A lone tryptophan sits among the acidic side chains and nonpolar patches of a site on KNR4, a cell wall assembly/cell proliferation coordinating protein from Pseudanabaena. This site is the target of a 71-residue minibinder. All structures and effects on binding here are computed, with none measured by experiment.

Target sequence: MKSKKMIMNSLKKIEYILEKILKLDRDPRRQSELIAGLPKQEIIDTFANHKLLPPDLLIQIYEKYNGILWLNPFFSFLSLESAFELYNAYRDIKKDCNDFAWESTWFPIFDQNADIQICINLENLSLITVDLECDSTEVIANHYEDYLDALVEVFEMGSYILQPYDSIELDELVWDELREKYKI

Starting binder: RRRRRRRDDRNLYDIVLFKAIIKRAIKILEELSTSDSDDDDDEKYKKLKKLLRRLKKLLQDYEDDDRDDDD

Structure prediction before any mutation:
């Protein structure tokens, strides 16, 4: 079981990556928007109203940021309200379409243009992509820290490219090596 | 009667649900147009009718919200 100290390290890694992204020379109209965090008890109560228990990781993130808009073009860390809107949509999709391969422990935390979401599994902290465009789901990390460590390393190496329209793209060869190294 | 929610807050739920229903309806139509006639066509028709009813309900809810805002 991971300690509280380990969770603090995860938030530092997230903020390191965020700092790198925020310092890029991007069009001011496309800068990321950081939304003020929520009180801890409000976060717990919101999850409890949905009969869910938030992992400590999500409590600490939402205490600091209740959303990060335009982290990359059309890619956002969802506010708690928007995350639950999406969670409720998934539940309603599952009711209408029982072969929708989503599980109720998969909580959406990132959204790309309402087409692709990244969920965190509330029980084991794995990361899952839900691709509504292709109607598919894929586990992309057995634990979020493996993905986070790979991201930290790519940003430490400077192995990314700022593309037109301020899209940040990772060096594909470096990313493929890191994915194999971290087993993501 | 509650005040209408801001469009941004409601649009994500509606957009995701619309996309999921439409994509699945299209998939069923493609399967019906390319598969041999067999016993599972009736089940596909039932699924399609259910999805279309859900889509009609979502569209009606959306139109009702827009009408209230125009006043």
């Amino acid at each position: 079981m991971k300690s509280k100290k380990m969770i603090m390290n995860s938030l530092k890694k997230i903020e390191y990556i965020l700092e790198k992204i925020l310092k890029l020379d991007r069009d001011p109209r496309r800068q990321s928007e950081l939304i003020a965090g929520l009180p801890k008890q409000e976060i717990i109560d919101t999850f409890a109203n949905h009969k869910l228990l938030p992992p400590d990781l999500l409590i600490q993130i939402y205490e600091k940021y209740n959303g990060i808009l335009w982290l990359n073009p059309f890619f956002s860390f969802l506010s708690l309200e928007s995350a639950f809107e999406l969670y409720n949509a998934y539940r309603d999709i599952k009711k209408d379409c029982n072969d929708f391969a989503w599980e109720s422990t998969w909580f959406p935390i990132f959204d790309q243009n309402a087409d692709i979401q990244i969920c965190i599994n509330l029980e084991n902290l794995s990361l899952i992509t839900v691709d509504l465009e292709c109607d598919s789901t894929e586990v992309i990390a057995n634990h979020y820290e493996d993905y986070l460590d790979a991201l930290v390393e790519v940003f430490e190496m400077g192995s990314y490219i700022l593309q037109p329209y301020d899209s940040i793209e990772l060096d594909e060869l470096v990313w493929d090596e890191l994915r194999e190294k971290y087993k993501i | 009667r509650r005040r209408r929610r801001r469009r941004d807050d409601r649009n994500l739920y509606d957009i995701v649900l619309f996309k999921a229903i439409i994509k699945r309806a299209i998939k069923i139509l493609e399967e019906l147009s390319t598969s041999d006639s067999d016993d599972d066509d009736d089940e596909k028709y039932k699924k399609l009718k259910k999805l279309l009813r859900r889509l009609k309900k979502l569209l009606q809810d959306y139109e009702d919200d827009d009408r209230d805002d125009d006043d």

At the start, the binder's first helix lays Leu12, Tyr13, Val16, Leu17 and Ala20 against a target surface that includes Leu86, Ala89 and Ile93. Binder Lys19, Lys23 and Arg24 pair with target carboxylates, as does Arg54 on the second helix. Every change is made in the binder, and each mutant is compared with the parent, meaning the best design so far.

Problem: What happens with p.Arg5Ser in the N-terminal loop and p.Asp9Glu in the first helix?

Solution: Computed binding stays about level, and the parent is kept. Binder Arg5 has no lasting partner in the parent, while Asp9 lies near the like charge of target Glu81. The mutant cannot be placed reliably, so its contacts offer no explanation.

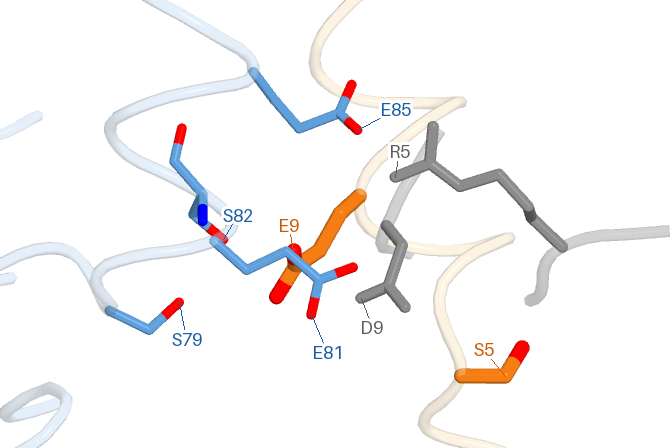
The p.Arg5Ser and p.Asp9Glu mutant is laid onto the parent's pose near target Glu81 and Ser82, with old side chains gray, new ones orange and target residues blue. Here and below, any dashes link polar atoms that lie close in one sampled model; the text goes by what most predictions agree on, which may be fewer bonds.

Problem: How does p.Asp9Glu fare alongside p.Tyr13Val, one helical turn away?

Solution: Predicted affinity rises, and this mutant becomes the parent. The binder shifts, with Glu9 resting against target Leu69 and hydrogen bonding to Ser82 and to both the side chain and backbone of Ser79. Binder Val13 meets target Ser82, Glu85 and Leu86, giving up the tyrosine's hydrogen bond to Asp92, and binder Leu12 moves onto target Trp70 and Asp111. The smaller valine may let the longer glutamate reach the serines, though neither change is tested alone.

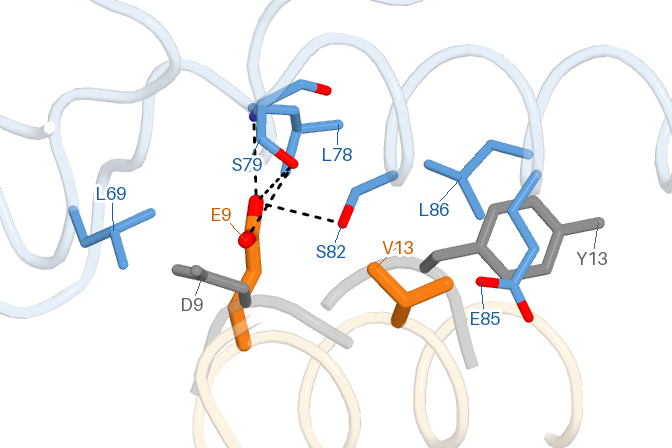
The old binder is laid onto the new pose to show p.Asp9Glu and p.Tyr13Val near target Leu69, Ser79, Ser82 and Leu86.

Problem: What follows from p.Glu9Met and p.Val13Phe at those same positions?

Solution: Computed binding drops sharply, and no dependable pose emerges. Methionine cannot reproduce the glutamate's hydrogen bonds to the target serines, and phenylalanine returns a bulky ring to position 13. Either could be responsible.

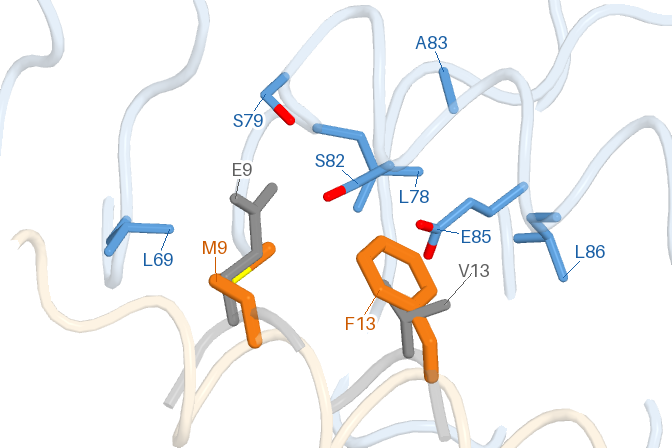
Changes p.Glu9Met and p.Val13Phe appear beside target Ser79, Ser82, Glu85 and Leu86.

Problem: How do p.Leu17Phe in the first helix and p.Lys47Met in the second compare with the parent?

Solution: The mutant comes out far behind in the prediction. In the parent, Leu17 nestles against target Leu86 and Ala89, whereas Lys47 only grazes the target from Asp96 to Asp99. A rigid ring may crowd the leucine's space, but the mutant's placement is too uncertain to tell.

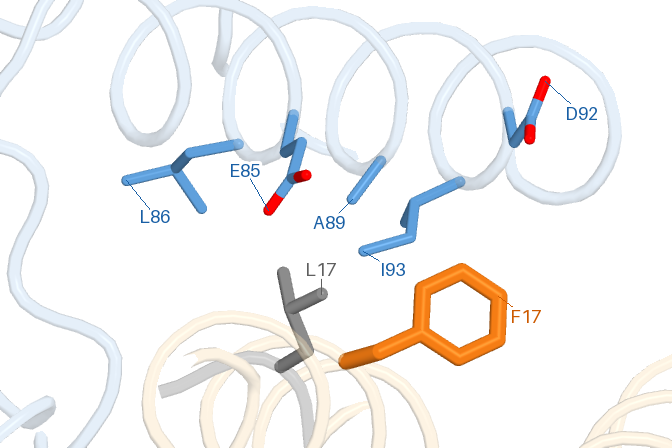
The p.Leu17Phe change is shown with target Leu86, Ala89 and Ile93.

Problem: What does p.Lys19Leu do on its own in the first helix?

Solution: It is predicted to weaken binding greatly, leaving no settled pose. Binder Lys19 lies against target Ala114 and forms a salt bridge with Asp115. Leucine offers hydrocarbon but no charge, so the lost ion pair is a likely cause.

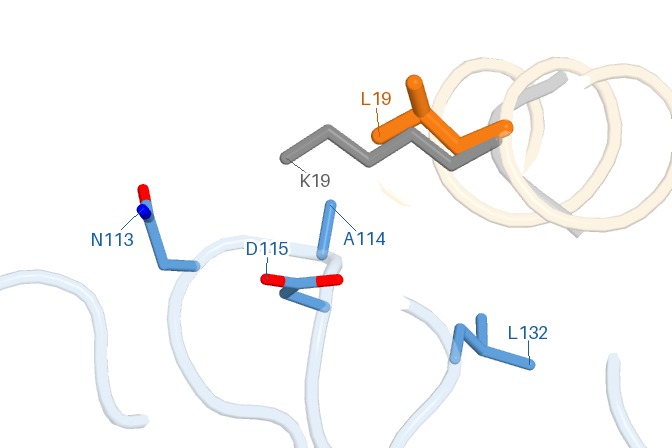
Target Ala114 and Asp115 are drawn beside p.Lys19Leu.

Problem: And the smaller, beta-branched side chain of p.Lys19Val?

Solution: Predicted affinity again falls steeply, and the pose is unresolved. Two nonpolar shapes give the same result, which suggests that the lysine's reach and positive charge matter beside target Asp115.

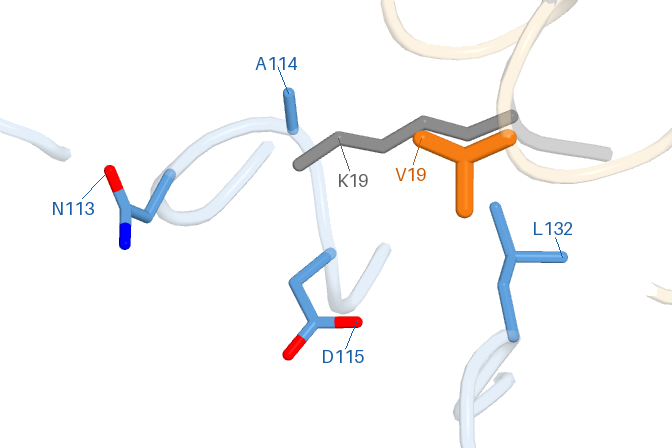
The p.Lys19Val change appears with target Ala114, Asp115 and Leu132.

Problem: What comes of pairing the loop change p.Arg5Glu with p.Leu17Phe?

Solution: This mutant is far inferior by the score and cannot be positioned with confidence. Since the binder's shift, Arg5 forms salt bridges with target Glu81 and Glu85 and a hydrogen bond with Ser82. Glutamate would probably be repelled there. Yet Phe17 also features in an earlier large loss, so the charge reversal cannot take sole blame.

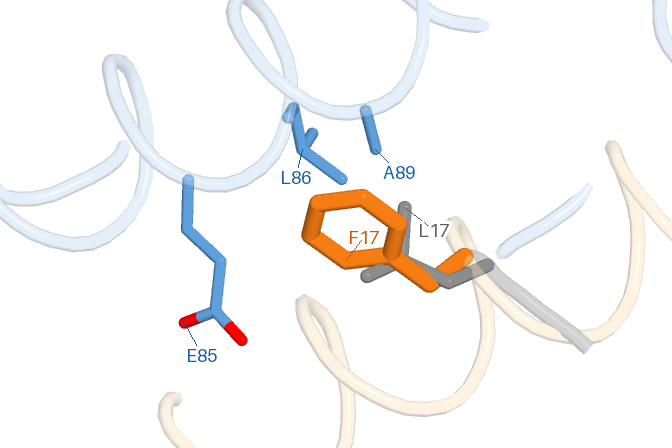
The mutant is laid onto the parent's pose, showing p.Leu17Phe near target Glu85, Leu86 and Ala89.

Problem: What is the combined effect of p.Ile15Met, p.Ala20Phe and p.Lys27Asn along the first helix?

Solution: Computed binding goes down. Binder Met15 keeps the isoleucine's contact with target Ala114, and Phe20 reaches target Ile93 and Phe100 where alanine touches Leu132. However, Asn27 gives up the salt bridge to target Asp135, binder Glu9 loses target Leu69 and the Ser79 backbone, and binder Leu12 leaves target Trp70. The gains seem insufficient to repay these losses.

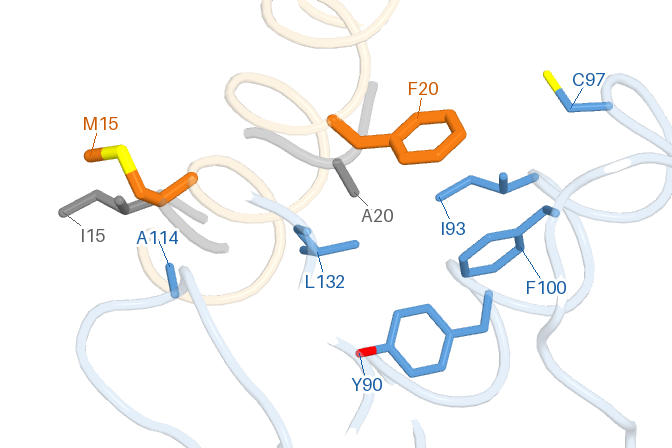
Changes p.Ala20Phe and p.Ile15Met are shown with target Ile93, Phe100, Ala114 and Leu132.

Problem: How does the first helix respond to p.Glu9Thr alone?

Solution: Predicted affinity falls a long way, with no trustworthy pose. Threonine can hydrogen bond, but it is short and uncharged, and probably cannot engage target Ser79 and Ser82 as the glutamate does.

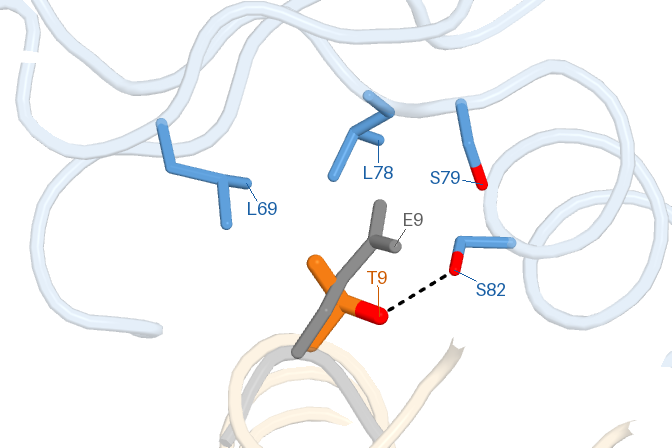
Target Leu69, Ser79 and Ser82 accompany p.Glu9Thr.

Problem: What about p.Glu9Arg and p.Ile15Val, together with p.Leu51Met in the second helix?

Solution: The prediction puts this mutant far behind, and its placement is unclear. In the parent, Ile15 touches target Ala114 and Leu51 touches target Cys97. Arginine at position 9 replaces a hydrogen bond acceptor with a donor, plausibly a poor match for the target Ser79 backbone, although the other changes may contribute.

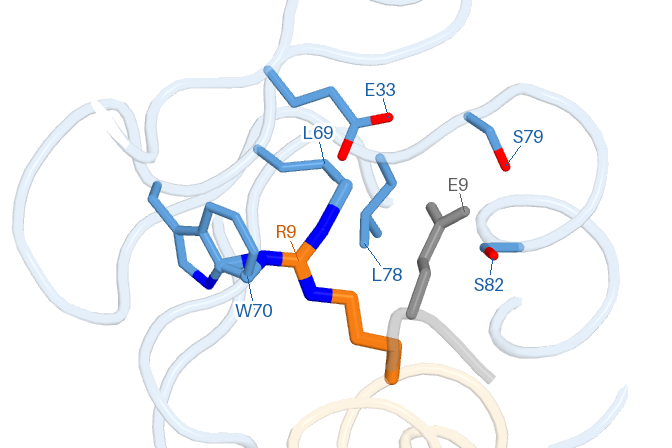
The p.Glu9Arg change is drawn with target Leu69, Trp70, Ser79 and Ser82.

Problem: Does p.Arg6Tyr in the N-terminal loop alter the prediction?

Solution: The change is predicted to weaken binding. Binder Arg6 forms a salt bridge with target Glu33, whereas tyrosine merely brushes target Glu81. Even outside the helices, a charge pair appears to be worth keeping.

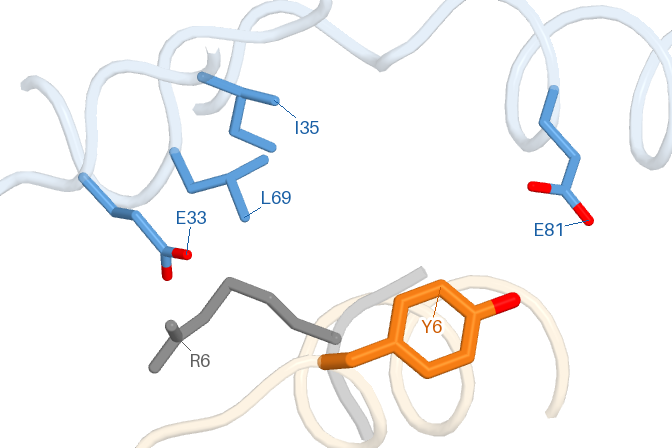
Target Glu33 and Glu81 are shown around p.Arg6Tyr.

Problem: What does one extra carbon do in the first helix, through p.Val16Ile?

Solution: Computed binding goes up greatly, making this the new parent. Binder Ile16 retains the valine's contacts with target Leu86 and Ala114 and also reaches Asp111. Farther along, binder Arg24 settles against target Asp99. Isoleucine probably fills spare room while preserving the beta-branched shape, and this time the gain belongs to a single change.

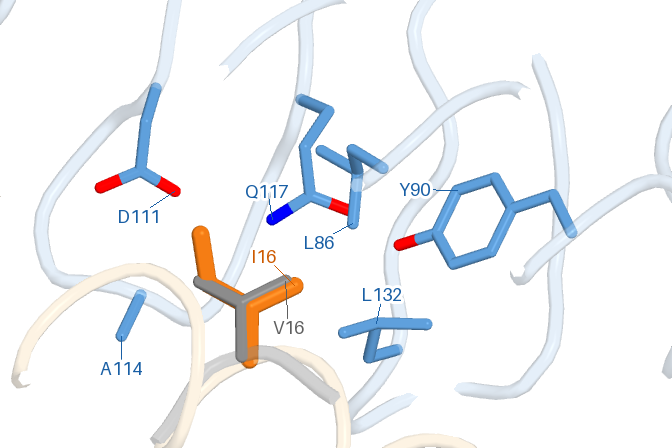
The p.Val16Ile change sits among target Leu86, Asp111, Ala114 and Gln117.

Problem: Where do p.Arg2Ile in the loop and p.Lys23Arg in the first helix leave the design?

Solution: Predicted affinity hardly moves, so the parent stays. Neither residue at position 2 holds onto the target. Arg23 lies against target Leu132 and Glu133 without the lysine's salt bridge to Glu133, and binder Arg5 loses its bridge to target Glu81. Added packing may offset the lost pairing.

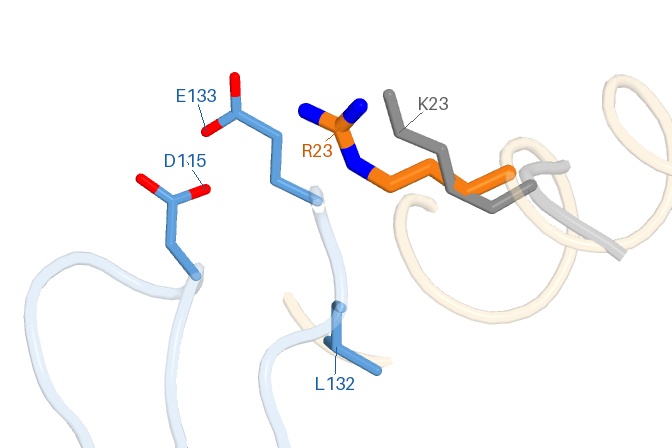
Target Asp115, Leu132 and Glu133 appear beside p.Lys23Arg.

Problem: What results from p.Glu31Lys in the first helix with p.Arg54Gln in the second?

Solution: The mutant is markedly inferior by the score. Lys31 removes a like charge near target Asp99 and hydrogen bonds to the Asp96 backbone. Gln54, though, finds no regular partner, where arginine rests on target Asp92 and pairs with both Asp92 and Asp96. The binder shifts, and its Arg5 and Asp8 lose contacts with target Glu81 and Trp70, respectively. That displacement may explain the loss, but either change could drive it.

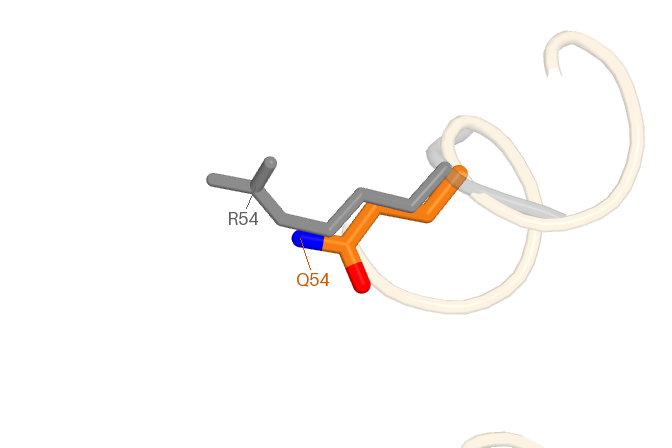
The p.Arg54Gln change is shown with the old binder laid onto the new pose and no target residue near enough to draw.

Problem: How do p.Asp14Phe and p.Leu17Ile in the first helix fare with p.Arg54Met?

Solution: They come out ahead in the prediction, and all three pass into the new parent. Phe14 makes no persistent contact but removes a negative charge near target Glu85. Ile17 keeps target Leu86 and Ala89 while exchanging Tyr90 for Glu85. Met54 trades the arginine's salt bridges for packing against target Asp92 and Ile93. Binder Ile21 now also meets target Ile93, and binder Lys50 pairs with target Asp96. Less repulsion and new packing may both help, though the credit cannot be divided. Position 54 evidently can do without a charge.

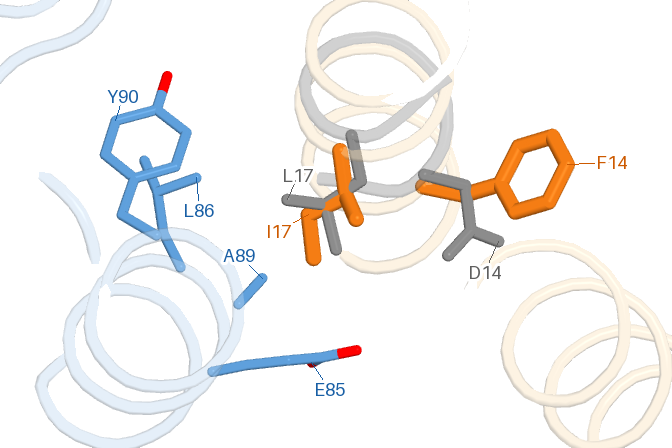
Changes p.Leu17Ile and p.Asp14Phe appear with target Glu85, Leu86, Ala89 and Tyr90.

Problem: What happens when p.Arg2Ile joins p.Ile28Thr and p.Glu31Gln, both late in the first helix?

Solution: Computed binding is essentially unchanged, and the parent is retained. Position 2 remains unengaged, Thr28 loses a faint contact with target Cys97, and Gln31 only skims target Asp99. Removing the like charge there brings no evident benefit in this combination, perhaps because these positions lie at the margin of the interface.

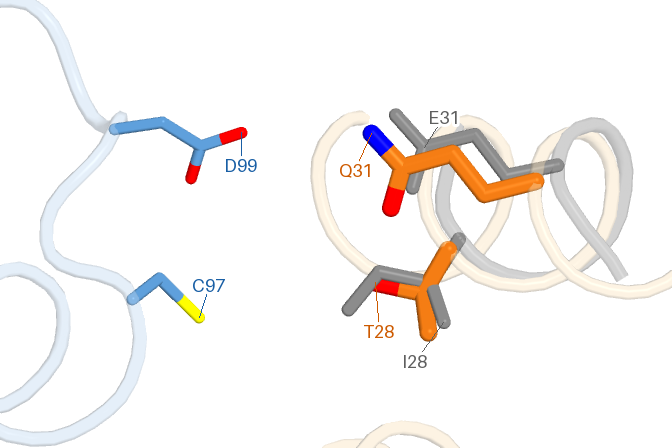
Target Cys97 and Asp99 are drawn with p.Glu31Gln and p.Ile28Thr.

Problem: What do p.Arg1Asn at the N terminus, p.Ile16Asn in the first helix and p.Met54Trp in the second do together?

Solution: They are predicted to weaken binding severely. Position 1 has no stable contact before or after. Asn16 still touches target Leu86 and Ala114 and makes hydrogen bonds to Asp111 and Gln117, while Trp54 adds target Ala89 to the methionine's partners. Elsewhere, binder Arg5 loses its salt bridge to target Glu81, and binder Asp8 its hydrogen bond to target Trp70. Stripping water from a polar amide at position 16 may cost more than its hydrogen bonds return, although the bulky Trp54 could also matter.

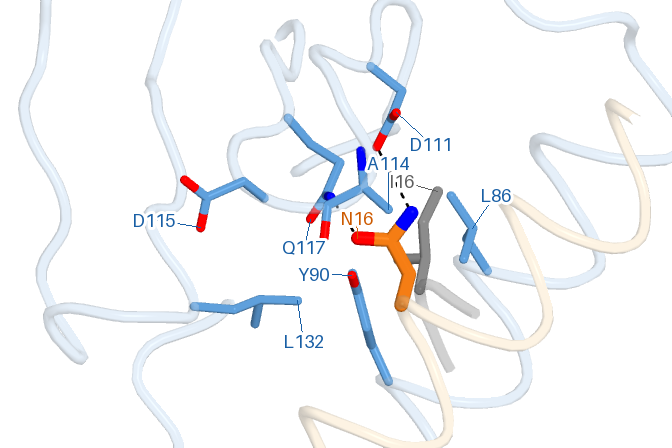
The p.Ile16Asn change is shown among target Leu86, Asp111, Ala114 and Gln117.

The best design overall carries p.Asp9Glu, p.Tyr13Val, p.Asp14Phe, p.Val16Ile, p.Leu17Ile and p.Arg54Met. Its interface is modelled with confidence, and its predicted binding is far stronger than that of the starting binder.

Final binder: RRRRRRRDERNLVFIIIFKAIIKRAIKILEELSTSDSDDDDDEKYKKLKKLLRMLKKLLQDYEDDDRDDDD

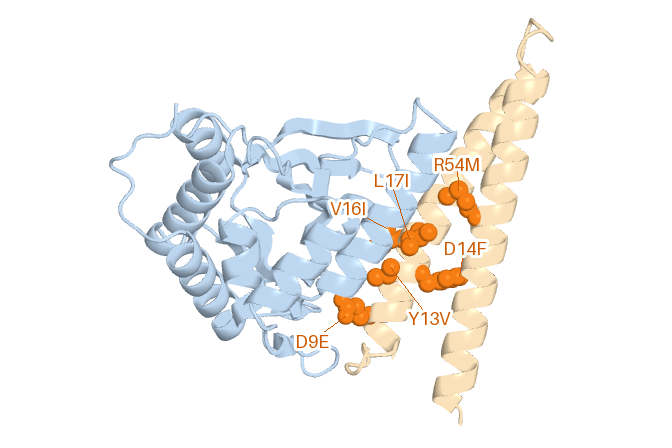
The whole final complex shows the target in pale blue and the binder in pale orange, with side chains that differ from the start as orange spheres.

Against this target, the predictions favor a helix with a face of branched aliphatic side chains. The clearest preference is for isoleucine at binder position 16, against target Leu86, Asp111 and Ala114. Binder Leu12, Val13, Ile17 and Ile21 extend that face from target Trp70 to Ile93, with binder Met54 alongside, although none of these is tested alone.

Around this core, the predictions favor glutamate at binder position 9 for target Ser79 and Ser82, lysine at 19 for target Asp115, and arginine at 6 for target Glu33. The modelled contacts also support positive side chains at binder positions 5, 23, 24, 27 and 50, each facing target carboxylates.

The predictions argue against replacing binder Glu9, making position 19 nonpolar or giving up the salt bridge at 6. With less certainty, since these changes come in groups, they also disfavor aromatic rings at 13, 17 and 20, an acid at 5 and a polar side chain at 16.